How does a small protein grip a surface where oily side chains lie among charges, histidines and exposed loop backbone? It has to cover the greasy parts without stranding polar groups away from water. That is the problem posed by our target, a DinB-like domain-containing protein from Bacteroidota.

The target sequence: MLLSVYNLSAEQTYPKDSVTMGSLNGKDFLLHYYQQTLDSLQKSVEGLSEAQLQFKAGPDRWSISQCLEHIVLTEKAIFAFASKGMSGTANPERRKEIKATDDVIINGMNDRSHKAKADPALTGKGKYNTSADAIKDLQDYRKVILDYINSVPLLDLRNHVSDSPLGVIDGFQSFLFIAAHTSRHTLQIKEVKADVNFPKQ

Our starting minibinder, 75 residues long: DFRERFLDFLKPFLDFFLELFDDEGLDLSSFLSSMGITPEQFEEKLEEFEDDDDEELREFFERISYDFFRKFLFQ

The two are predicted to dock like this:
């Protein structure tokens, strides 16, 4: 029996020009990560009262409502950047400039030990009085993003390289950053909920 | 080329950046002051950028964009 003696070896293969950083993920990973980060955010804010959403742990700390406002605004904004990066001609010759791996982007965004100091000039108004309104807004933006991701072959996502605040990244990484950024602020929301003064109601 | 890459990134950033401060009620003057930039300096550079760009204009807005994104995204 030919199939009974065949040993399948799992071997990672990288594009030739990915010599600087680790392995490349496929589109199924990205789509799953989008679902996982949305579910985690939704769970973190499910059932919170207006008092809980508007609570501030200190004058320089964001409320959960401010975190939600920021997430919704930035997913829309970062999608505009990511889409613009995909509108040009593929430039796979620039892949050699990429320093960050997919894992570095995810782990870097989820590292809450590295934070900018709160800046009142950049702080939202805390416009959400229900988590349902924020989650609906986010779900609406996520549908647009996911429809786009599903319409673009993986190879195209990987062969559009752009300058960004993260350095030189590919199109896949720019979409990965959107979900990772939301994950970062879900961790911030959990920090607010863990505050000793967080309202029980 | 470098100039095209710079304009492709920076132009969407400026549109987003200005809209954020105009529509969401964030404090542009306070943010610029934290960088040592007066509103007059910013408006002058913005007008020059609309008509022309050079290395000095690129460096000016690149500094603003990196400082803004660091503070805005990494709270």
């Amino acid at each position: 029996m030919l199939l009974s003696v065949y040993n399948l070896s799992a071997e990672q293969t990288y594009p030739k020009d990915s010599v600087t950083m680790g392995s490349l993920n496929g589109k199924d990973f990205l789509l799953h990560y989008y679902q996982q980060t949305l579910d985690s955010l939704q769970k973190s804010v499910e059932g919170l009262s207006e008092a809980q959403l508007q609570f501030k742990a200190g004058p320089d700390r964001w409320s959960i409502s401010q975190c939600l406002e920021h997430i919704v605004l930035t997913e829309k904004a970062i999608f505009a950047f990511a889409s613009k990066g995909m509108s040009g001609t593929a430039n796979p010759e620039r892949r050699k400039e990429i320093k960050a791996t997919d894992d570095v982007i995810i782990n870097g965004m989820n590292d809450r030990s590295h934070k900018a100091k709160a800046d009142p000039a950049l702080t939202g108004k805390g416009k959400y009085n229900t988590s349902a309104d924020a989650i609906k807004d986010l779900q609406d933006y996520r549908k647009v993003i996911l429809d786009y991701i599903n319409s673009v072959p993986l190879l195209d996502l990987r062969n559009h390289v752009s300058d960004s605040p993260l350095g030189v990244i590919d199109g896949f990484q720019s979409f990965l950053f959107i979900a990772a950024h939301t994950s970062r602020h879900t961790l911030q929301i959990k920090e607010v909920k863990a505050d000793v003064n967080f309202p029980k109601q | 080329d470098f100039r095209e890459r710079f304009l492709d990134f920076l132009k969407p950033f400026l549109d987003f950046f200005l809209e954020l401060f105009d529509d969401e009620g964030l404090d542009l003057s306070s943010f610029l002051s934290s960088m040592g930039i007066t509103p007059e300096q910013f408006e002058e550079k913005l007008e020059e950028f609309e008509d022309d760009d050079d290395e000095e204009l690129r460096e000016f807005f690149e500094r603003i964009s990196y400082d803004f994104f660091r503070k805005f995204l990494f709270q």

Every structure and binding outcome here is computed, not measured. Each step makes two swaps in the running best binder. Numbered residues with three-letter names are the target's unless I call them the binder's.

Would you keep or drop a variant with R70E and F72L? In the binder's fourth helix, the arginine only grazes Ala116, while the phenylalanine rests against His70, Leu73 and Leu122. Keep it; predicted binding improves greatly. The glutamate hydrogen-bonds to His114 and meets Ala116. The leucine lies against Thr74, its backbone now bonding to His181 as well as His70. Perhaps the smaller side chain seats the helix better, though either swap could be responsible.

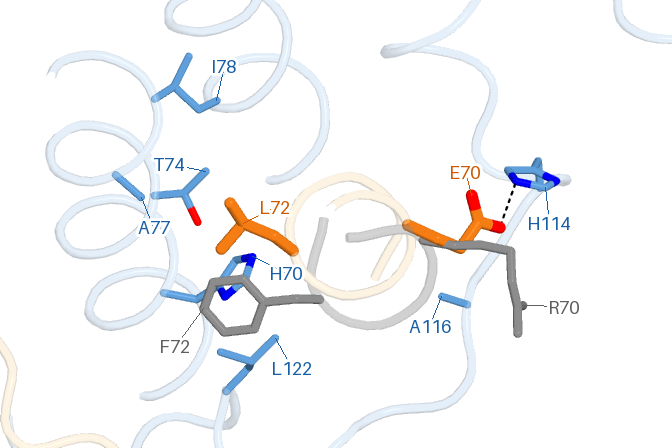
F72L and R70E near the target's His70, Thr74, His114 and Ala116, with old side chains gray, new ones orange and target residues blue. Here and below, any dashes link polar atoms that lie close in one sampled model; only those that persist from model to model count as bonds in the text.

Consider F16I and Y66K, replacing a first-helix ring against Ala77, Ala80, Phe81 and Lys84, and a fourth-helix ring against Pro165. Do they raise, lower or preserve binding? They raise it, in the prediction, and both carry forward. Isoleucine keeps those neighbors except Ala77, lysine still meets Pro165, and the binder's Phe68 reaches Phe81. A compact hydrophobe may let the surrounding residues settle.

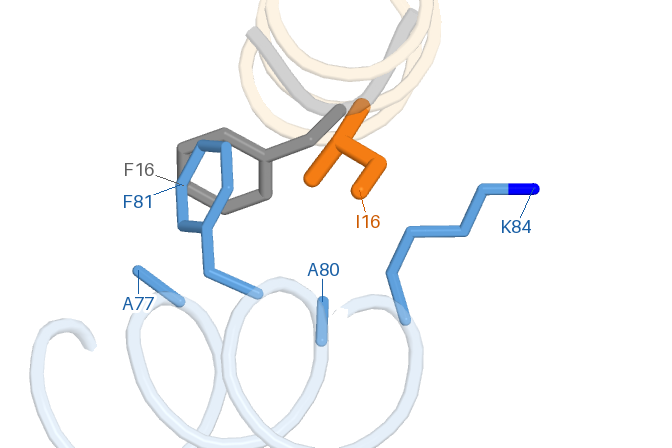
F16I beside the target's Ala77, Ala80, Phe81 and Lys84.

Now take F6R and F74V. The binder's Phe6 touches Ser164; its Phe74, in the tail, lies against Met109 and Arg184, with backbone bonds to Ala116 and Arg184. Is this variant a weaker or stronger partner? Much weaker, the prediction says. Arginine finds no lasting contact, while valine keeps the Ala116 bond but trades Met109 and Arg184 for Lys115. Lost aromatic packing probably hurts.

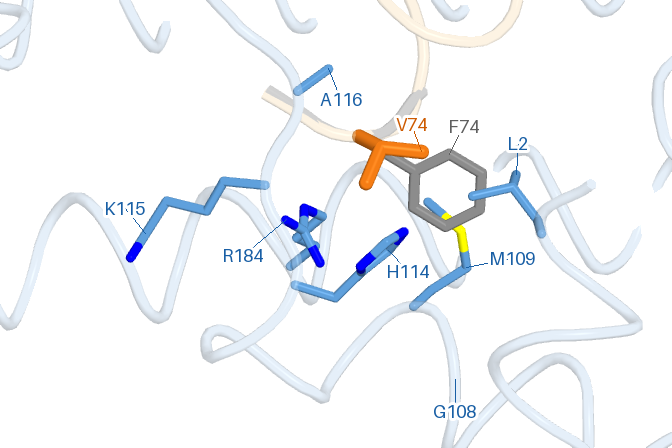
F74V near the target's Met109, Lys115, Ala116 and Arg184.

P12D replaces a first-helix proline touching Lys84, and K66F the lysine on Pro165. Would this variant bind more weakly than the running best, or more strongly? More strongly, as modelled, so it takes over. Aspartate adds a salt bridge to Lys84, and phenylalanine rests on Pro165. Pairing charges, removing a helical proline and laying ring against ring could each help.

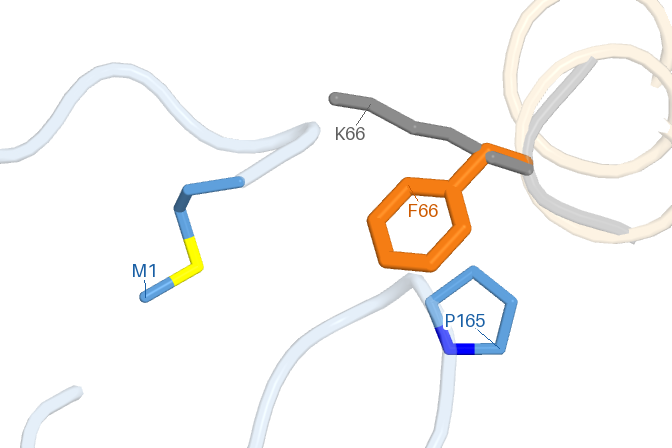
K66F beside the target's Met1 and Pro165.

The binder's Glu24 touches Leu73 and pairs with Lys76, and its Phe69 covers Phe81, Pro165 and Leu166. Do E24K and F69L weaken or strengthen binding? They weaken predicted binding sharply. The new lysine loses the salt bridge and only brushes Lys125, while leucine falls short of Leu166. Both charge reversal and reduced reach are plausible costs.

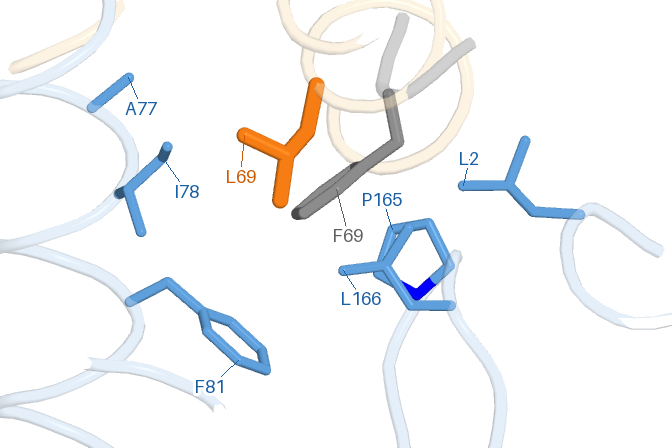
F69L among the target's Phe81, Pro165 and Leu166.

Would you keep D12Y with L26V, changing the aspartate paired with Lys84 and a loop leucine touching Leu73? Drop them; computed binding suffers badly. Tyrosine hydrogen-bonds to the backbone of Ala80, Phe81 and Lys84, and valine touches Leu73 and Ala121. These additions apparently cannot repay the lost salt bridge and the packing lost elsewhere.

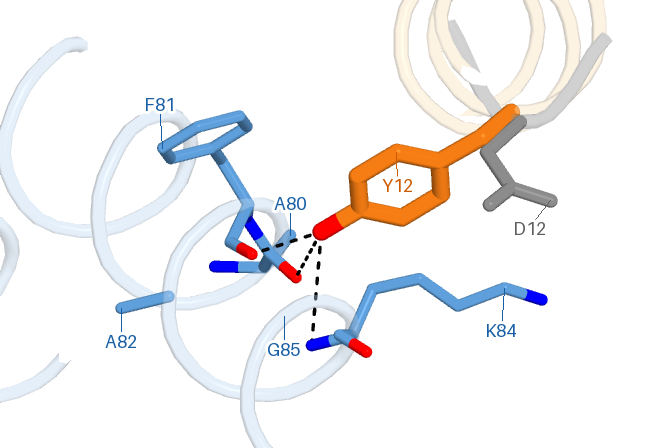
D12Y beside the target's Ala80, Phe81 and Lys84.

Consider L20F and S65A, where the first-helix leucine lies on Leu73 and Ala77, and the fourth-helix serine hardly reaches Pro165. Is binding raised, lowered or preserved? Roughly preserved, by prediction, and the running best stands. Both replacements keep the same neighbors, so the larger ring seems to find nothing more to hold.

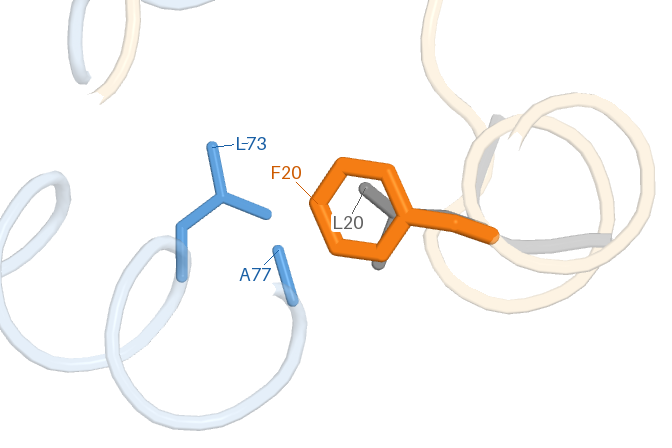
L20F against the target's Leu73 and Ala77.

E70Y and F74Q replace the glutamate bonded to His114 and the tail ring, which in the running best meets Leu3, Met109 and His114. Is this a weaker or stronger partner? Far weaker, it appears from the model. Tyrosine touches Ala116 without the His114 bond, and glutamine retains only a backbone bond to Arg184. Both swaps probably loosen the hold on the same target loop.

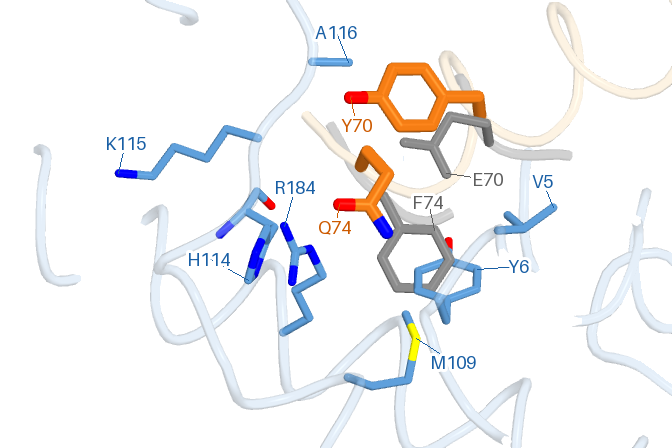
F74Q and E70Y near the target's Met109, His114, Ala116 and Arg184.

Suppose we pair L20Y, at the leucine on Leu73 and Ala77, with F74V, at the ring on Met109. Would binding be weaker or stronger than the running best's? Much weaker, the computation suggests. Tyrosine gives up Ala77, and valine again meets Lys115 in place of Met109. That recurrence suggests valine is too short to stand in for the ring.

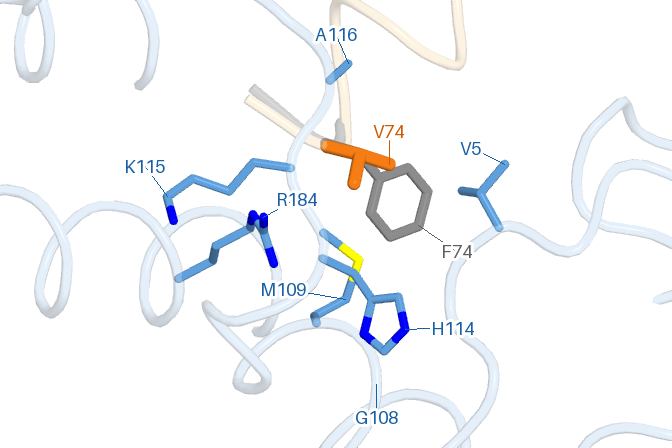
F74V beside the target's Met109, His114 and Lys115.

The binder's Phe9 spans Asp163, Ser164 and Pro165, and its Phe74 sits against Leu3, Met109 and His114. Do F9I and F74N weaken or strengthen binding? They weaken it greatly, as predicted here. Isoleucine holds only Asp163. Asparagine keeps His114 and both backbone bonds but loses Leu3 and Met109, hinting that hydrogen bonds cannot make up for missing nonpolar contact.

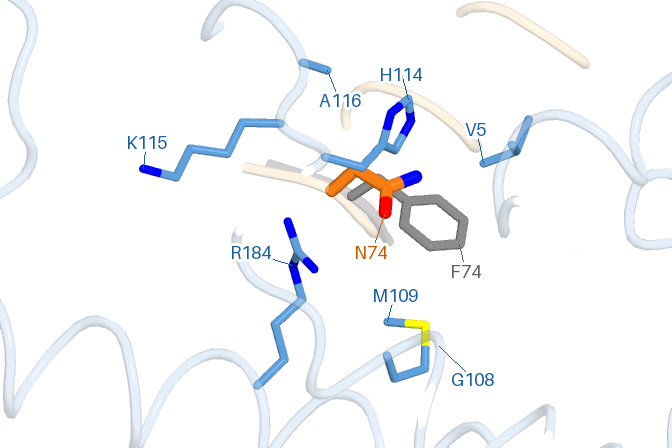
F74N near the target's Met109, His114, Ala116 and Arg184.

Would you keep or drop F6I with L20F? The old ring touches Asp163, Ser164 and Pro165, and the old leucine Leu73 and Ala77. Either way; predicted binding scarcely shifts, so the running best stays. The new phenylalanine keeps the leucine's neighbors, while isoleucine has no persistent contact. The binder's Phe6 thus looks dispensable, which casts suspicion on F74V in its earlier pairing with F6R.

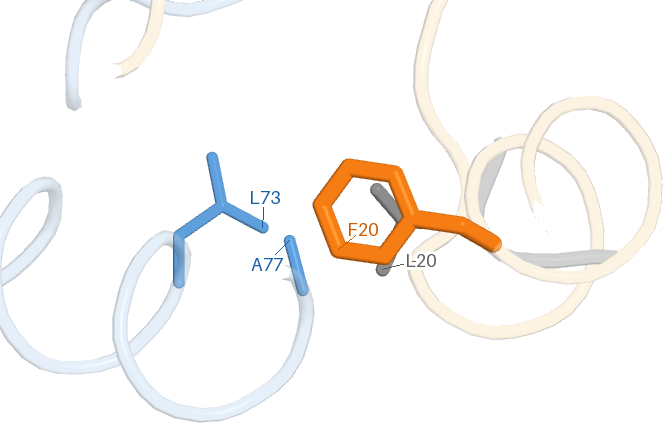
L20F next to the target's Leu73 and Ala77.

Consider D27E, at a loop aspartate skimming Ala121, and F74Q, at the ring against Leu3, Met109 and His114. Do they raise, lower or preserve binding? They lower modelled binding steeply. Glutamate gains a salt bridge to Lys125, but glutamine merely grazes Ala116, and the whole binder shifts. The tail has probably lost its anchor.

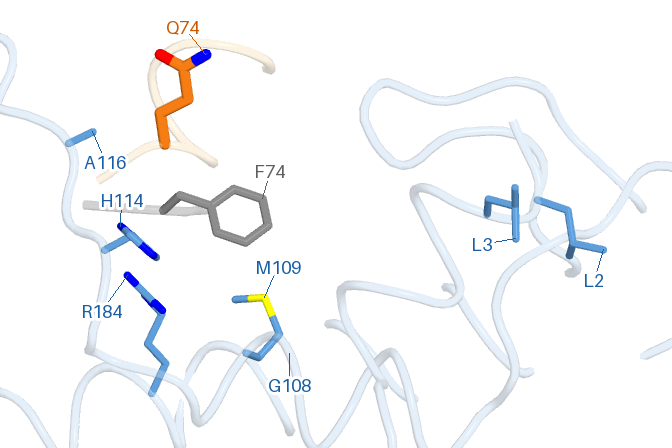
F74Q among the target's Leu3, Met109, His114 and Ala116.

F9L changes the ring across Asp163, Ser164 and Pro165; E70D changes the glutamate that touches Leu2 and Ala116 and bonds to His114. Is the variant a weaker or stronger partner? Weaker, by prediction. Leucine retains only Asp163, and aspartate makes just glancing contact with His114 and Ala116. Each swap preserves chemical character, so reach may be what is missing.

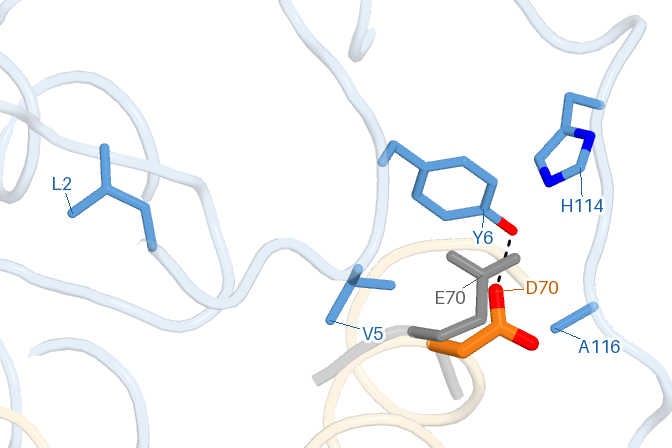
E70D near the target's Leu2, His114 and Ala116.

Take F9Y, at that same ring, with L73V, where the binder's leucine nestles among Ile78, Met109, Leu166 and His181. Would this bind more weakly or more strongly than the running best? More weakly, the model expects. Tyrosine loses Asp163. Valine keeps His181 and gains Phe177 and a backbone bond to Arg184, but leaves the other neighbors, so it may fill this hollow less well.

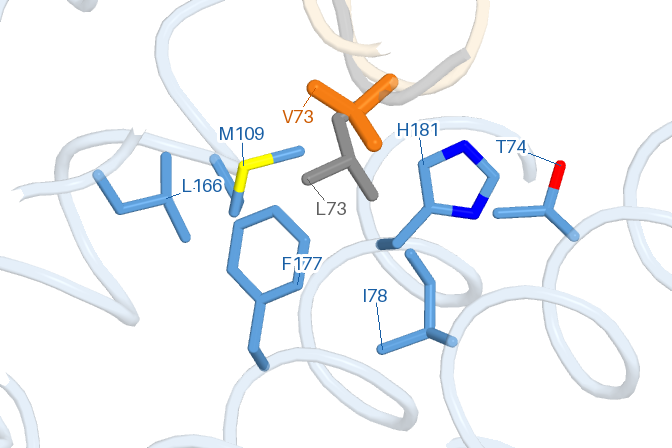
L73V among the target's Ile78, Met109, Leu166, Phe177 and His181.

F9D replaces the ring beside Asp163, and Q75I the terminal glutamine that touches Trp62 and hydrogen-bonds to the Ala118 backbone. Do they weaken or strengthen binding? They weaken computed binding severely. Aspartate makes no stable contact, perhaps repelled by Asp163. Isoleucine preserves the packing and the backbone bonds to Arg112 and Arg184, but its side chain cannot bond to Ala118.

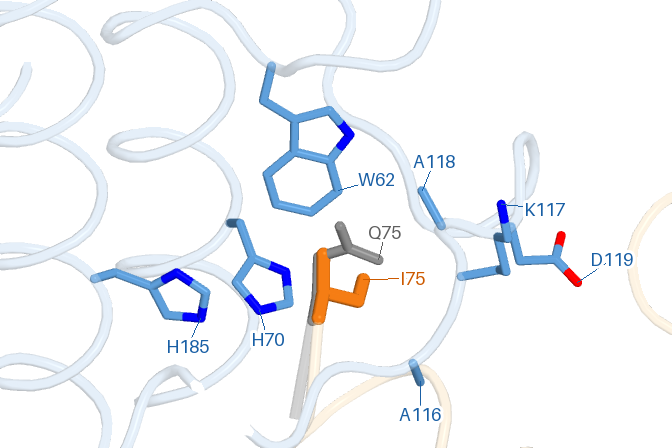
Q75I beside the target's Trp62 and Ala118.

The best design overall carries P12D, F16I, Y66F (by way of lysine), R70E and F72L. It is predicted to bind far better than the start, with a confidently modelled interface.

Its sequence: DFRERFLDFLKDFLDIFLELFDDEGLDLSSFLSSMGITPEQFEEKLEEFEDDDDEELREFFERISFDFFEKLLFQ

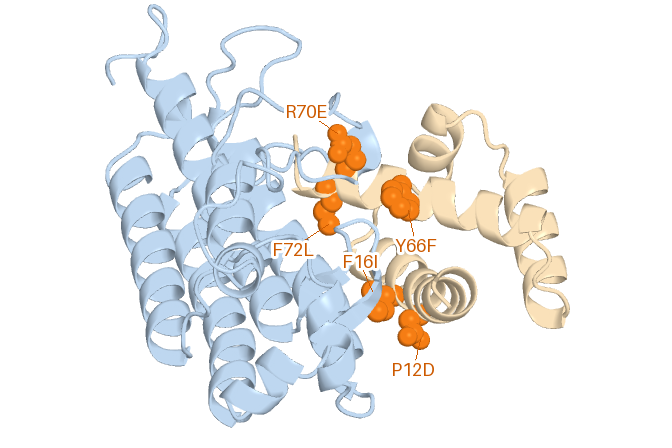
The whole final complex, with the target pale blue, the binder pale orange and side chains that differ from the start as orange spheres.

So what does this target want? Because swaps came in pairs, each position's share remains an inference. At the binder's end, the predictions favor glutamate at 70 reaching His114, leucines at 72 and 73 near Ile78, glutamine at 75 bonding to Ala118 and, most consistently, phenylalanine at 74 against Met109. Around Pro165, they favor phenylalanines at binder positions 9, 66 and 69. Along the first helix, they favor a compact hydrophobe at 16 and acids at 12 and 24, facing Lys84 and Lys76.

Binder positions 6, 20 and 65 appear to tolerate some nonpolar substitutions. What the predictions disfavor is a small or polar residue at 74, replacing the ring at 9, shortening 69, 70 or 73, and giving up the salt bridges to those lysines.